The target was a nuclear transport factor 2 family protein from Alphaproteobacteria, or possibly one domain of it. Its binding site spanned neighbouring strands and the helices and loops beside them, a surface rich in charged and polar side chains. The binder was an antibody Fv.

Target sequence: MAEEEINVEILRNAYNAWHETGGDTRVWSDVFADRLDWGSSMEAMPELVFTRQRAPKQEVIKHYEELASEWSMDFFRVNEFIARGERVIALGECSFTHRQTGRKVRGPKIDLWLFKNGKATEFMEY

Starting design: VH: QVQLQQSGPRLVRPSQTLSLTCAISGDSVSSETATWSWIRQSPSRGLEWLGRTYYLGEWINKYAVSVESRITVNPDTSRNQFTLQLNSVTPEDTALYYCARNGGEEGMVHALGYWGQGTLVTVSS VL: QSALTQPASVSGSPGQSITISCTGTSSNPNFGKDLHWYQQHPDKAPKVLLYEATKRPSGVSSRFSGSKSGNTASLTISGLQAEDQADYHCQSKFRNNAWVFGGGTKLTVL

Structure prediction before any mutation:
């Protein structure tokens, strides 16, 4: 298989497992490199808007565990992958419900990934 | 106060479609904080969540894997109700069917605090 | 492939404390946030007894308490009374963000 196809399959399996488990963030542990460049500009959830930073994968996973303690996943679907070289873009849609208030958010999702040697070294949410 | 009133036939023949209705008072079926569910109960399988629907710009459905090929949950905003349709029923679909809504008090978001009265449906020749 | 495992039955005498367990398939840190307990008396619909594993709705006696550790939630009923005889169900999030109930536990007060 070409490297692009391998990276897409890694992500497809992880997104499917993430959705299947109802948002268990530990599914990402085998996808992330030990350290990665990580950032987010998801305006619908302002607590996720921060500048790119280099972080150990355990810190990235812990951040999403903390968000999952506040927001329940209703669904997360990736409809398309676009891959070129070491980059993969995941395009989809998600819905989350705030556990305390019941406020729902729903919208398109764009995740940008960079892979080295079968591990994600960059992860940017849009 | 939210109340759920169920209606529908109590006897359905095998291979036919089971159809049940849940009429809502005290809330709108299109309330964006509401999730509307169907659940059934039998002695052999206990409580079994079948599916849910909710509105956020459009209607979004989720069904239990065990029935997803046969089930449809339909909201009806004009009558303020939602329905269950379960196709190709067998005697194993015999159960007490409930509709339900999340909530019941502030902070109780996902727990099912409002239930219909239940409809016992028998699937038999 | 039950996603939530409960004991089929539990019994106790008036005044005793009893505990009913509900065990999921993975130790997700948010397991308790998705977990709810229902009490169901004969011929009645279930009612919420505890939500998010440990939270008690208004009107539910403080004799009912909940805890969780890893992928196991526990419902404890202290000062057992005859009217506590009922079925007890746990509910949580499961596969593909579906919801699921445990098999249920019949509590007999002796």
């Amino acid at each position: 298989m070409a490297e692009e196809e391998i990276n897409v399959e890694i992500l497809r399996n992880a997104y499917n497992a993430w959705h299947e488990t109802g948002g268990d963030t530990r599914v990402w542990s085998d996808v992330f490199a030990d350290r990665l460049d990580w950032g987010s500009s998801m305006e619908a959830m302002p607590e996720l808007v921060f500048t790119r930073q280099r972080a150990p994968k355990q810190e990235v996973i812990k951040h999403y565990e903390e968000l999952a303690s506040e927001w329940s996943m209703d669904f997360f679907r990736v409809n398309e992958f676009i891959a070129r070289g070491e980059r993969v873009i995941a395009l989809g849609e998600c819905s989350f419900t705030h556990r305390q208030t019941g406020r729902k958010v729903r919208g398109p999702k764009i995740d940008l990934w960079l892979f080295k040697n079968g591990k994600a070294t960059e992860f940017m949410e849009y | 106060q939210v109340q759920l009133q169920q209606s529908g036939p109590r006897l359905v023949r095998p291979s036919q479609t089971l159809s049940l209705t849940c009429a809502i008072s005290g809330d709108s079926v299109s309330s964006e904080t509401a999730t509307w569910s169907w659940i059934r109960q039998s002695p052999s399988r206990g409580l079994e969540w079948l599916g849910r629907t909710y509105y956020l710009g459009e209607w979004i459905n989720k069904y239990a894997v065990s029935v997803e090929s046969r089930i449809t949950v339909n909201p009806d905003t004009s009558r303020n109700q939602f329905t269950l349709q379960l196709n190709s029923v067998t005697p194993e679909d015999t159960a007490l069917y409930y509709c339900a809504r999340n909530g019941g008090e502030e902070g109780m978001v996902h727990a099912l605090g409002y239930w219909g009265q239940g409809t016992l449906v028998t699937v038999s020749s | 492939q039950s996603a939530l495992t409960q004991p089929a039955s539990v019994s106790g005498s008036p005044g005793q404390s009893i505990t009913i367990s509900c065990t999921g398939t993975s130790s997700n840190p948010n397991f308790g946030k998705d977990l709810h307990w229902y009490q169901q008396h004969p011929d009645k619909a279930p009612k919420v007894l505890l939500y998010e594993a440990t939270k008690r709705p208004s009107g539910v006696s403080s004799r009912f308490s909940g805890s969780k550790s890893g992928n196991t939630a526990s419902l404890t009923i202290s000062g057992l009374q005859a009217e506590d005889q009922a079925d007890y169900h746990c509910q949580s999030k499961f596969r593909n963000n579906a919801w699921v109930f445990g098999g249920g536990t019949k509590l007999t007060v002796l």

All structures and binding outcomes described here were computed, not measured. Binder residues are marked HC (heavy chain) or LC (light chain) and numbered sequentially along each chain, not by an antibody scheme; unmarked residues belong to the target. Each round made substitutions in the incumbent, the best design up to that point, and was compared with it.

In the starting model, CDR-H2 lay against the strands at Asp74, Phe75, Ser95 and Lys104 through Arg106. CDR-H3 and CDR-L1 both reached the loop residue Arg99, while CDR-L3 extended from the helical His19 and Glu20 to Ser72, Met73 and Asp74.

Round 1 introduced LC R95K, and the variant was predicted to bind more tightly. In CDR-L3, LC Arg95 had only grazed Glu20, whereas the lysine packed against it. The positive charge was retained, so the smaller end of lysine may simply have fitted better beside this acidic residue. Elsewhere, HC Thr35 gained a hydrogen bond to Lys104. The substitution was carried forward.

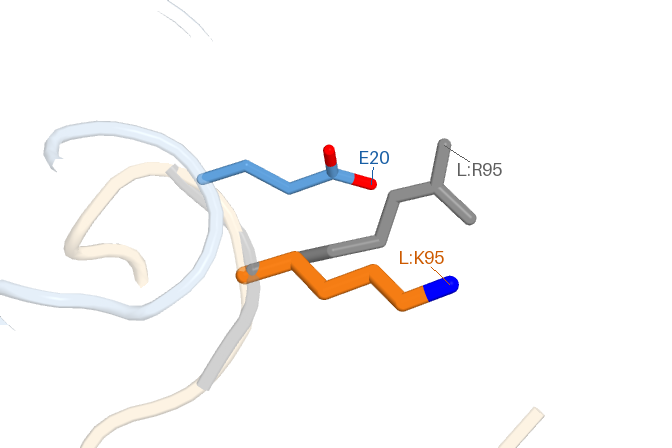
LC R95K is shown beside Glu20, with the old side chain in gray, the new one in orange and the target in blue. Each close-up shows one of several predicted models, with close polar atoms joined by dashes; the description keeps to bonds found in a majority of the models.

In round 2, HC V109L + LC K95H left the design far less likely to bind, by the model. HC Val109 in CDR-H3 had rested against the loop from Arg99 to Gly102, and LC Lys95 against Glu20; the variant could not be placed reliably on the target. Leucine may have crowded the loop, or the mostly neutral histidine may have suited Glu20 poorly. Neither was kept.

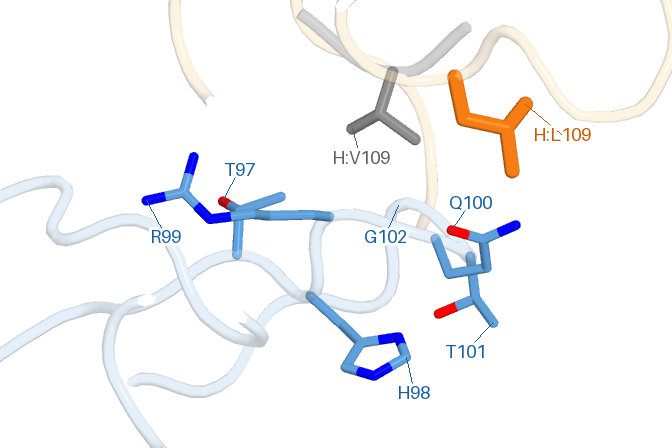
HC V109L is shown with the target segment from Thr97 to Gly102.

Round 3 combined HC Y54F + HC G57I, a pair predicted to bind far more weakly. HC Tyr54 had packed against Asp74 and Lys104 and hydrogen-bonded to Ser95, while HC Gly57 had no consistent target contact. The variant had no dependable binding geometry. Removing the tyrosine hydroxyl and constraining CDR-H2 with a branched residue were both plausible causes, and the incumbent stood.

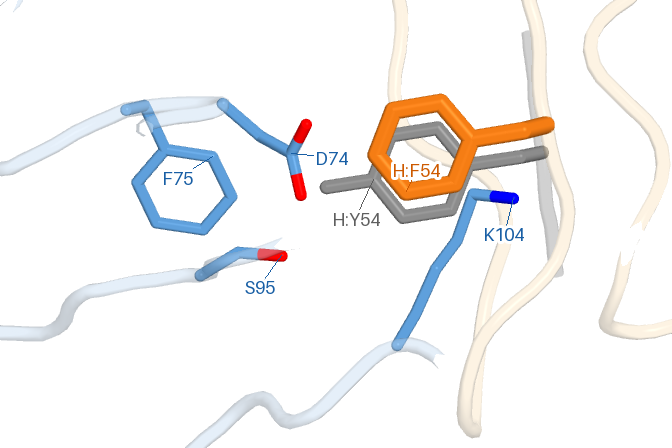
HC Y54F is shown among Asp74, Phe75, Ser95 and Lys104.

With LC S27T + LC D34R, round 4 gave a design predicted to bind much more weakly, and it was set aside. In CDR-L1, LC Ser27 had only brushed Arg26, but LC Asp34 had formed a salt bridge with Arg99. Reversing that charge probably made the interaction repulsive, although the modelled complex was too uncertain to show this and the threonine was not tested separately.

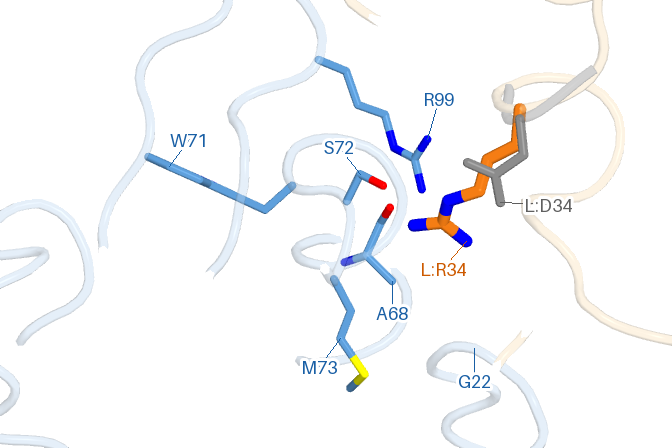
LC D34R is laid onto the earlier design's pose, near Ala68, Trp71, Ser72 and Arg99.

Round 5 tested LC F94G + LC N97G, which the model rated far less likely to bind. LC Asn97 had hydrogen-bonded to both the backbone and side chain of His19 and lain against Met73 and Asp74; LC Phe94 had scarcely reached Glu20. No credible complex emerged. The glycines removed both side chains and may also have loosened CDR-L3, and the pair was dropped.

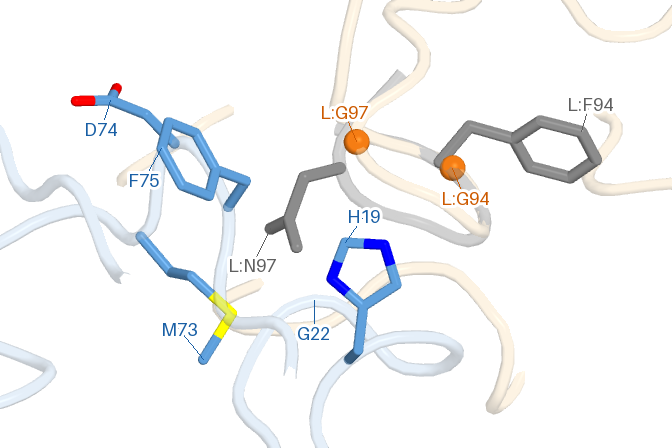
LC F94G + LC N97G is superimposed on the earlier design's pose, with His19, Met73 and Asp74 nearby.

HC T33N, in round 6, was predicted to bind about as tightly as the incumbent. HC Thr33 in CDR-H1 had made glancing contact with Gly102 and Lys104. Asparagine also reached Thr101 and Arg103, but just as lightly, which may explain why it made little difference. Threonine was retained.

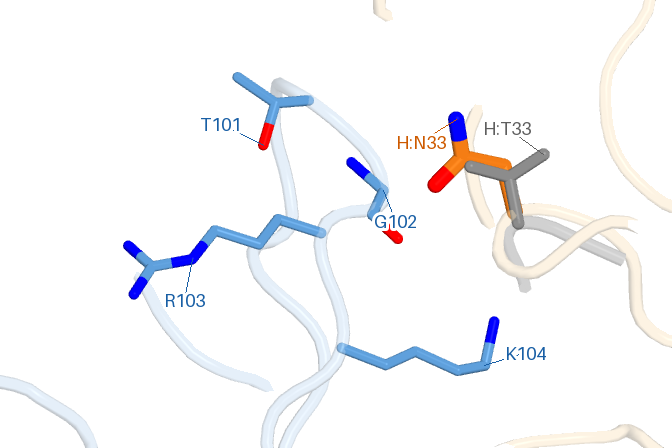
HC T33N is shown alongside Thr101, Gly102, Arg103 and Lys104.

In round 7, LC S27W + LC N97H was predicted to bind far more weakly and was not adopted. The variant's position on the target was unresolved. Histidine can form hydrogen bonds, but its ring may not have matched the geometry of the asparagine amide at His19. A bulky tryptophan near Arg26 could also have contributed.

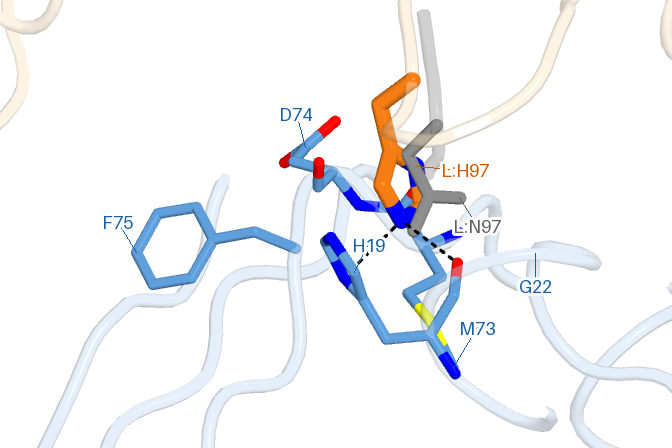
LC N97H is shown with His19, Gly22, Met73, Asp74 and Phe75.

Round 8 paired HC R52Y + HC Y54V, making binding much less likely, by the model. HC Arg52 had been in marginal contact with Asp74, against which HC Tyr54 also packed. New contacts could not be assigned with confidence. Valine was presumably too short to replace the ring and had no hydroxyl for Ser95, while HC R52Y removed a positive charge near an acidic residue. The incumbent was unchanged.

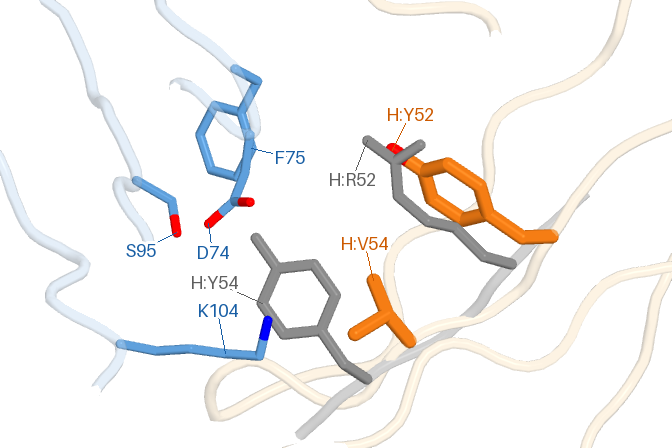
HC R52Y + HC Y54V is shown facing Asp74, Phe75, Ser95 and Lys104.

The round 9 variant, LC K33G + LC F94T, was predicted to bind far more weakly. LC Lys33 had leaned on Ser69 and Arg99, packing that a glycine would be expected to lose. LC Phe94 had hardly touched Glu20, but might have supported the shape of its own loop. The model found no reliable arrangement, and both substitutions were discarded.

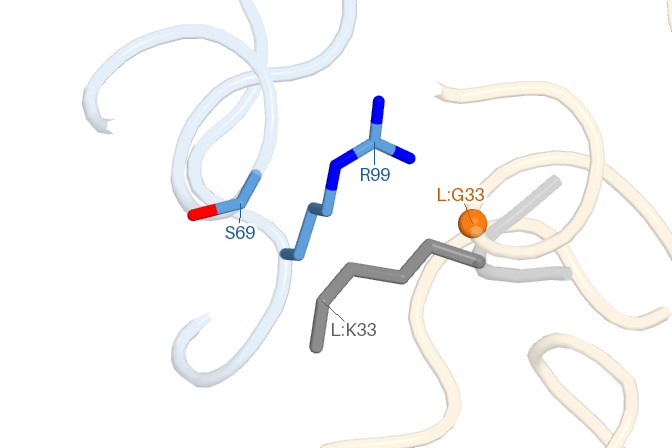
LC K33G is shown next to Ser69 and Arg99.

Round 10 made LC N97G alone, and the design was far less likely to bind, by the model. This substitution was enough to leave the complex without a well-defined structure. The loss suggested that the asparagine's hydrogen bonds to His19 and packing against Met73 and Asp74 anchored CDR-L3. It could also account for round 5, though it did not show that LC F94G was harmless. LC Asn97 stayed.

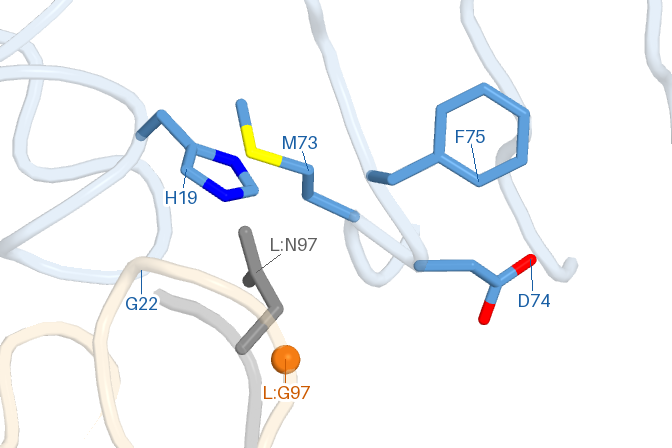
LC N97G is overlaid on the earlier design's pose, beside His19, Met73 and Asp74.

For LC S27A + LC N97T in round 11, much weaker binding was predicted, and the incumbent remained. No trustworthy contacts were obtained. Threonine is polar, but shorter than asparagine and branched close to the backbone, so it may have failed to reach His19. An effect of the alanine near Arg26 could not be excluded.

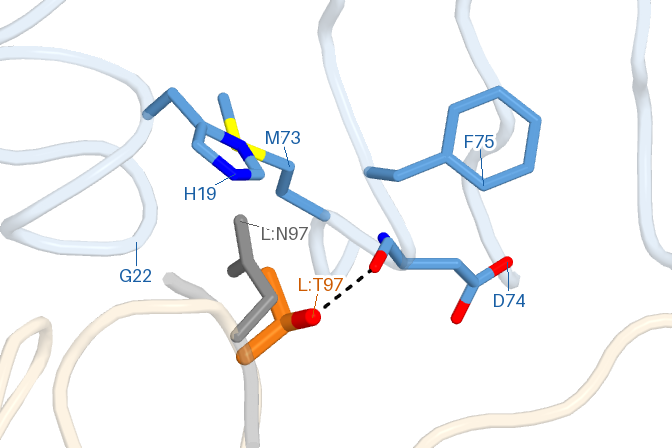
LC N97T is shown near His19, Gly22 and Met73 through Phe75.

Round 12 introduced HC W59V + HC H110F, which was predicted to bind more tightly. HC His110 had packed against Ser72 and Thr97; phenylalanine kept those contacts and added Arg99, whose long, cationic side chain can lie favorably against an aromatic ring. Neither residue at HC position 59 touched the target consistently, though an indirect effect remained possible. HC Ala34 gained a backbone hydrogen bond to Lys104, and LC Lys93 no longer sat close to the like-charged Arg99. Packing was lost between LC Lys93 and Gly22 and between LC Asn30 and Ala68. Both substitutions entered the incumbent.

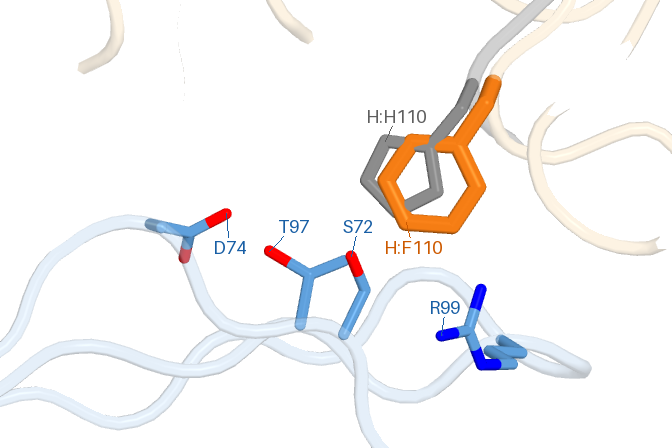
HC H110F is shown with Ser72, Asp74, Thr97 and Arg99.

In round 13, HC L56F + LC S27Y was about as likely to bind as the incumbent, by the model. HC Phe56 preserved the packing along Lys104, Val105 and Arg106 and added a backbone hydrogen bond to Arg106. LC Tyr27 lay against Arg26, replacing the backbone hydrogen bond that serine made in the incumbent. Any benefit may have been offset as HC Ala34 and HC Thr35 lost their hydrogen bonds to Lys104 and HC Tyr54 lost its packing against Asp74. The pair was not carried forward.

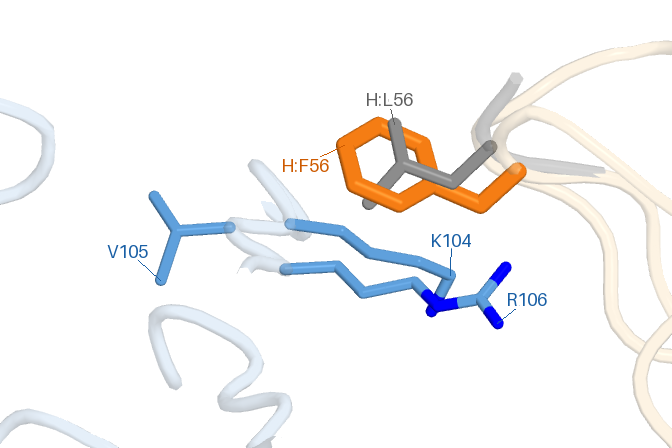
HC L56F is shown against Lys104, Val105 and Arg106.

HC L56I + HC F110L followed in round 14 and was predicted to bind more tightly. Isoleucine covered the same stretch from Lys104 to Arg106, while HC Leu110 kept contact with Arg99 but gave up Ser72 and Thr97. These local contacts did not explain the gain. A small shift in the interface may have helped: HC Tyr54 gained a hydrogen bond to Asp74 and HC Glu58 was no longer near the like-charged Glu93, although HC Val109 lost contact with Gly102. This variant became the incumbent.

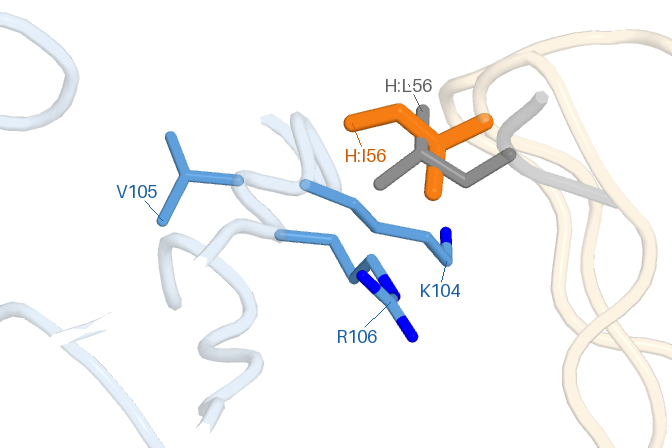
HC L56I is shown alongside Lys104, Val105 and Arg106.

Round 15 tested HC Y54F + LC K33L, which was predicted to bind far more weakly. HC Phe54 still packed against Asp74 and Lys104 but lacked the hydrogen bonds to Asp74 and Ser95. LC Leu33 preserved the contacts with Ser69 and Arg99, while a salt bridge between LC Lys95 and Glu20 disappeared. Together with rounds 3 and 8, this pointed to the tyrosine hydroxyl, though HC Tyr54 was never changed alone. Neither substitution was kept.

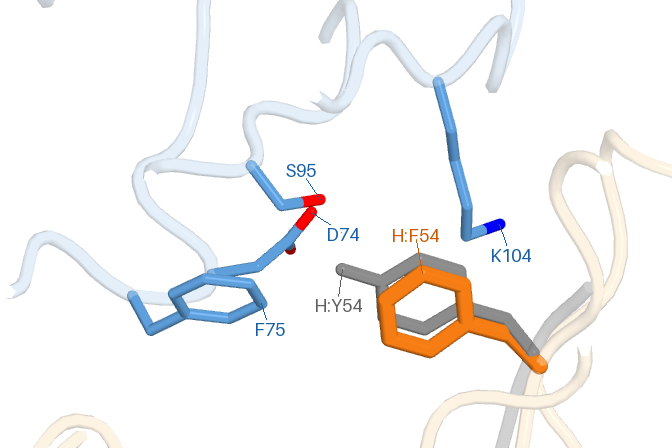
HC Y54F is shown with Asp74, Phe75, Ser95 and Lys104.

In round 16, HC T33S + LC D34P made the design far less likely to bind, by the model, and the incumbent held. HC Thr33 had rested on Gly102 and LC Asp34 had paired with Arg99; the variant gave no convincing bound structure. Proline was the likelier cause, since it removed the charge and could distort the backbone, whereas HC position 33 had tolerated asparagine. The two effects were not separated.

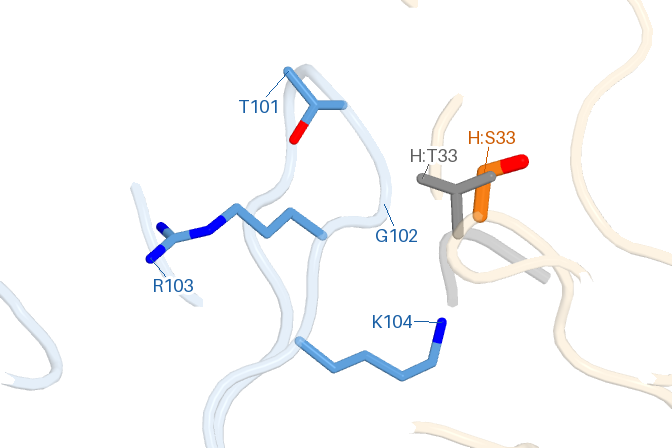
HC T33S is placed on the earlier design's pose, next to Thr101 through Lys104.

The best design overall came from round 14 and differed from the start by HC L56I + HC W59V + HC H110L + LC R95K. It was predicted to bind far more tightly than the starting design, and its interface was modelled with confidence.

Final design: VH: QVQLQQSGPRLVRPSQTLSLTCAISGDSVSSETATWSWIRQSPSRGLEWLGRTYYIGEVINKYAVSVESRITVNPDTSRNQFTLQLNSVTPEDTALYYCARNGGEEGMVLALGYWGQGTLVTVSS VL: QSALTQPASVSGSPGQSITISCTGTSSNPNFGKDLHWYQQHPDKAPKVLLYEATKRPSGVSSRFSGSKSGNTASLTISGLQAEDQADYHCQSKFKNNAWVFGGGTKLTVL

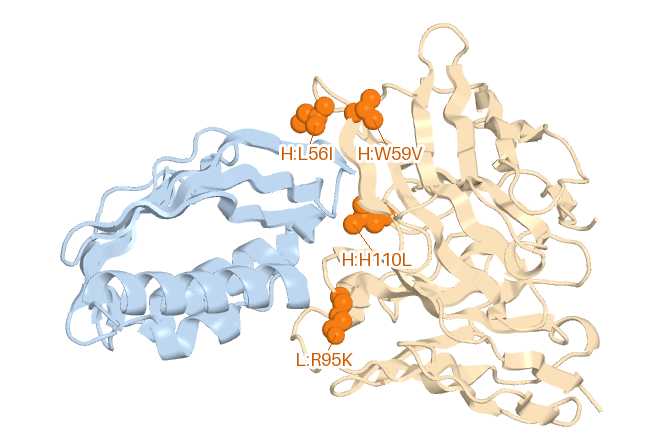
The whole final complex is shown with the target in pale blue, the binder in pale orange and the side chains that differ from the start as orange spheres.

Taken together, the predictions favored a binder with closely matched polar contacts. The clearest requirement was LC Asn97, bonded to His19 and packed against Met73 and Asp74, and a single substitution also supported lysine over arginine at LC position 95, facing Glu20. Paired substitutions suggested keeping the ring and hydroxyl of HC Tyr54 for Asp74, Ser95 and Lys104, and the acidic LC Asp34 and long LC Lys33 at Arg99.

Around those contacts, the favored design used moderately sized aliphatic side chains: HC Ile56 along Lys104 to Arg106, and HC Val109 and HC Leu110 at the Arg99 loop, although none was tested in isolation. HC position 33 and LC position 27 appeared more permissive. The predictions argued against replacing LC Asn97 and, less directly, against removing the HC Tyr54 hydroxyl, losing or reversing the negative charge opposite Arg99, and cutting other interface side chains back to glycine.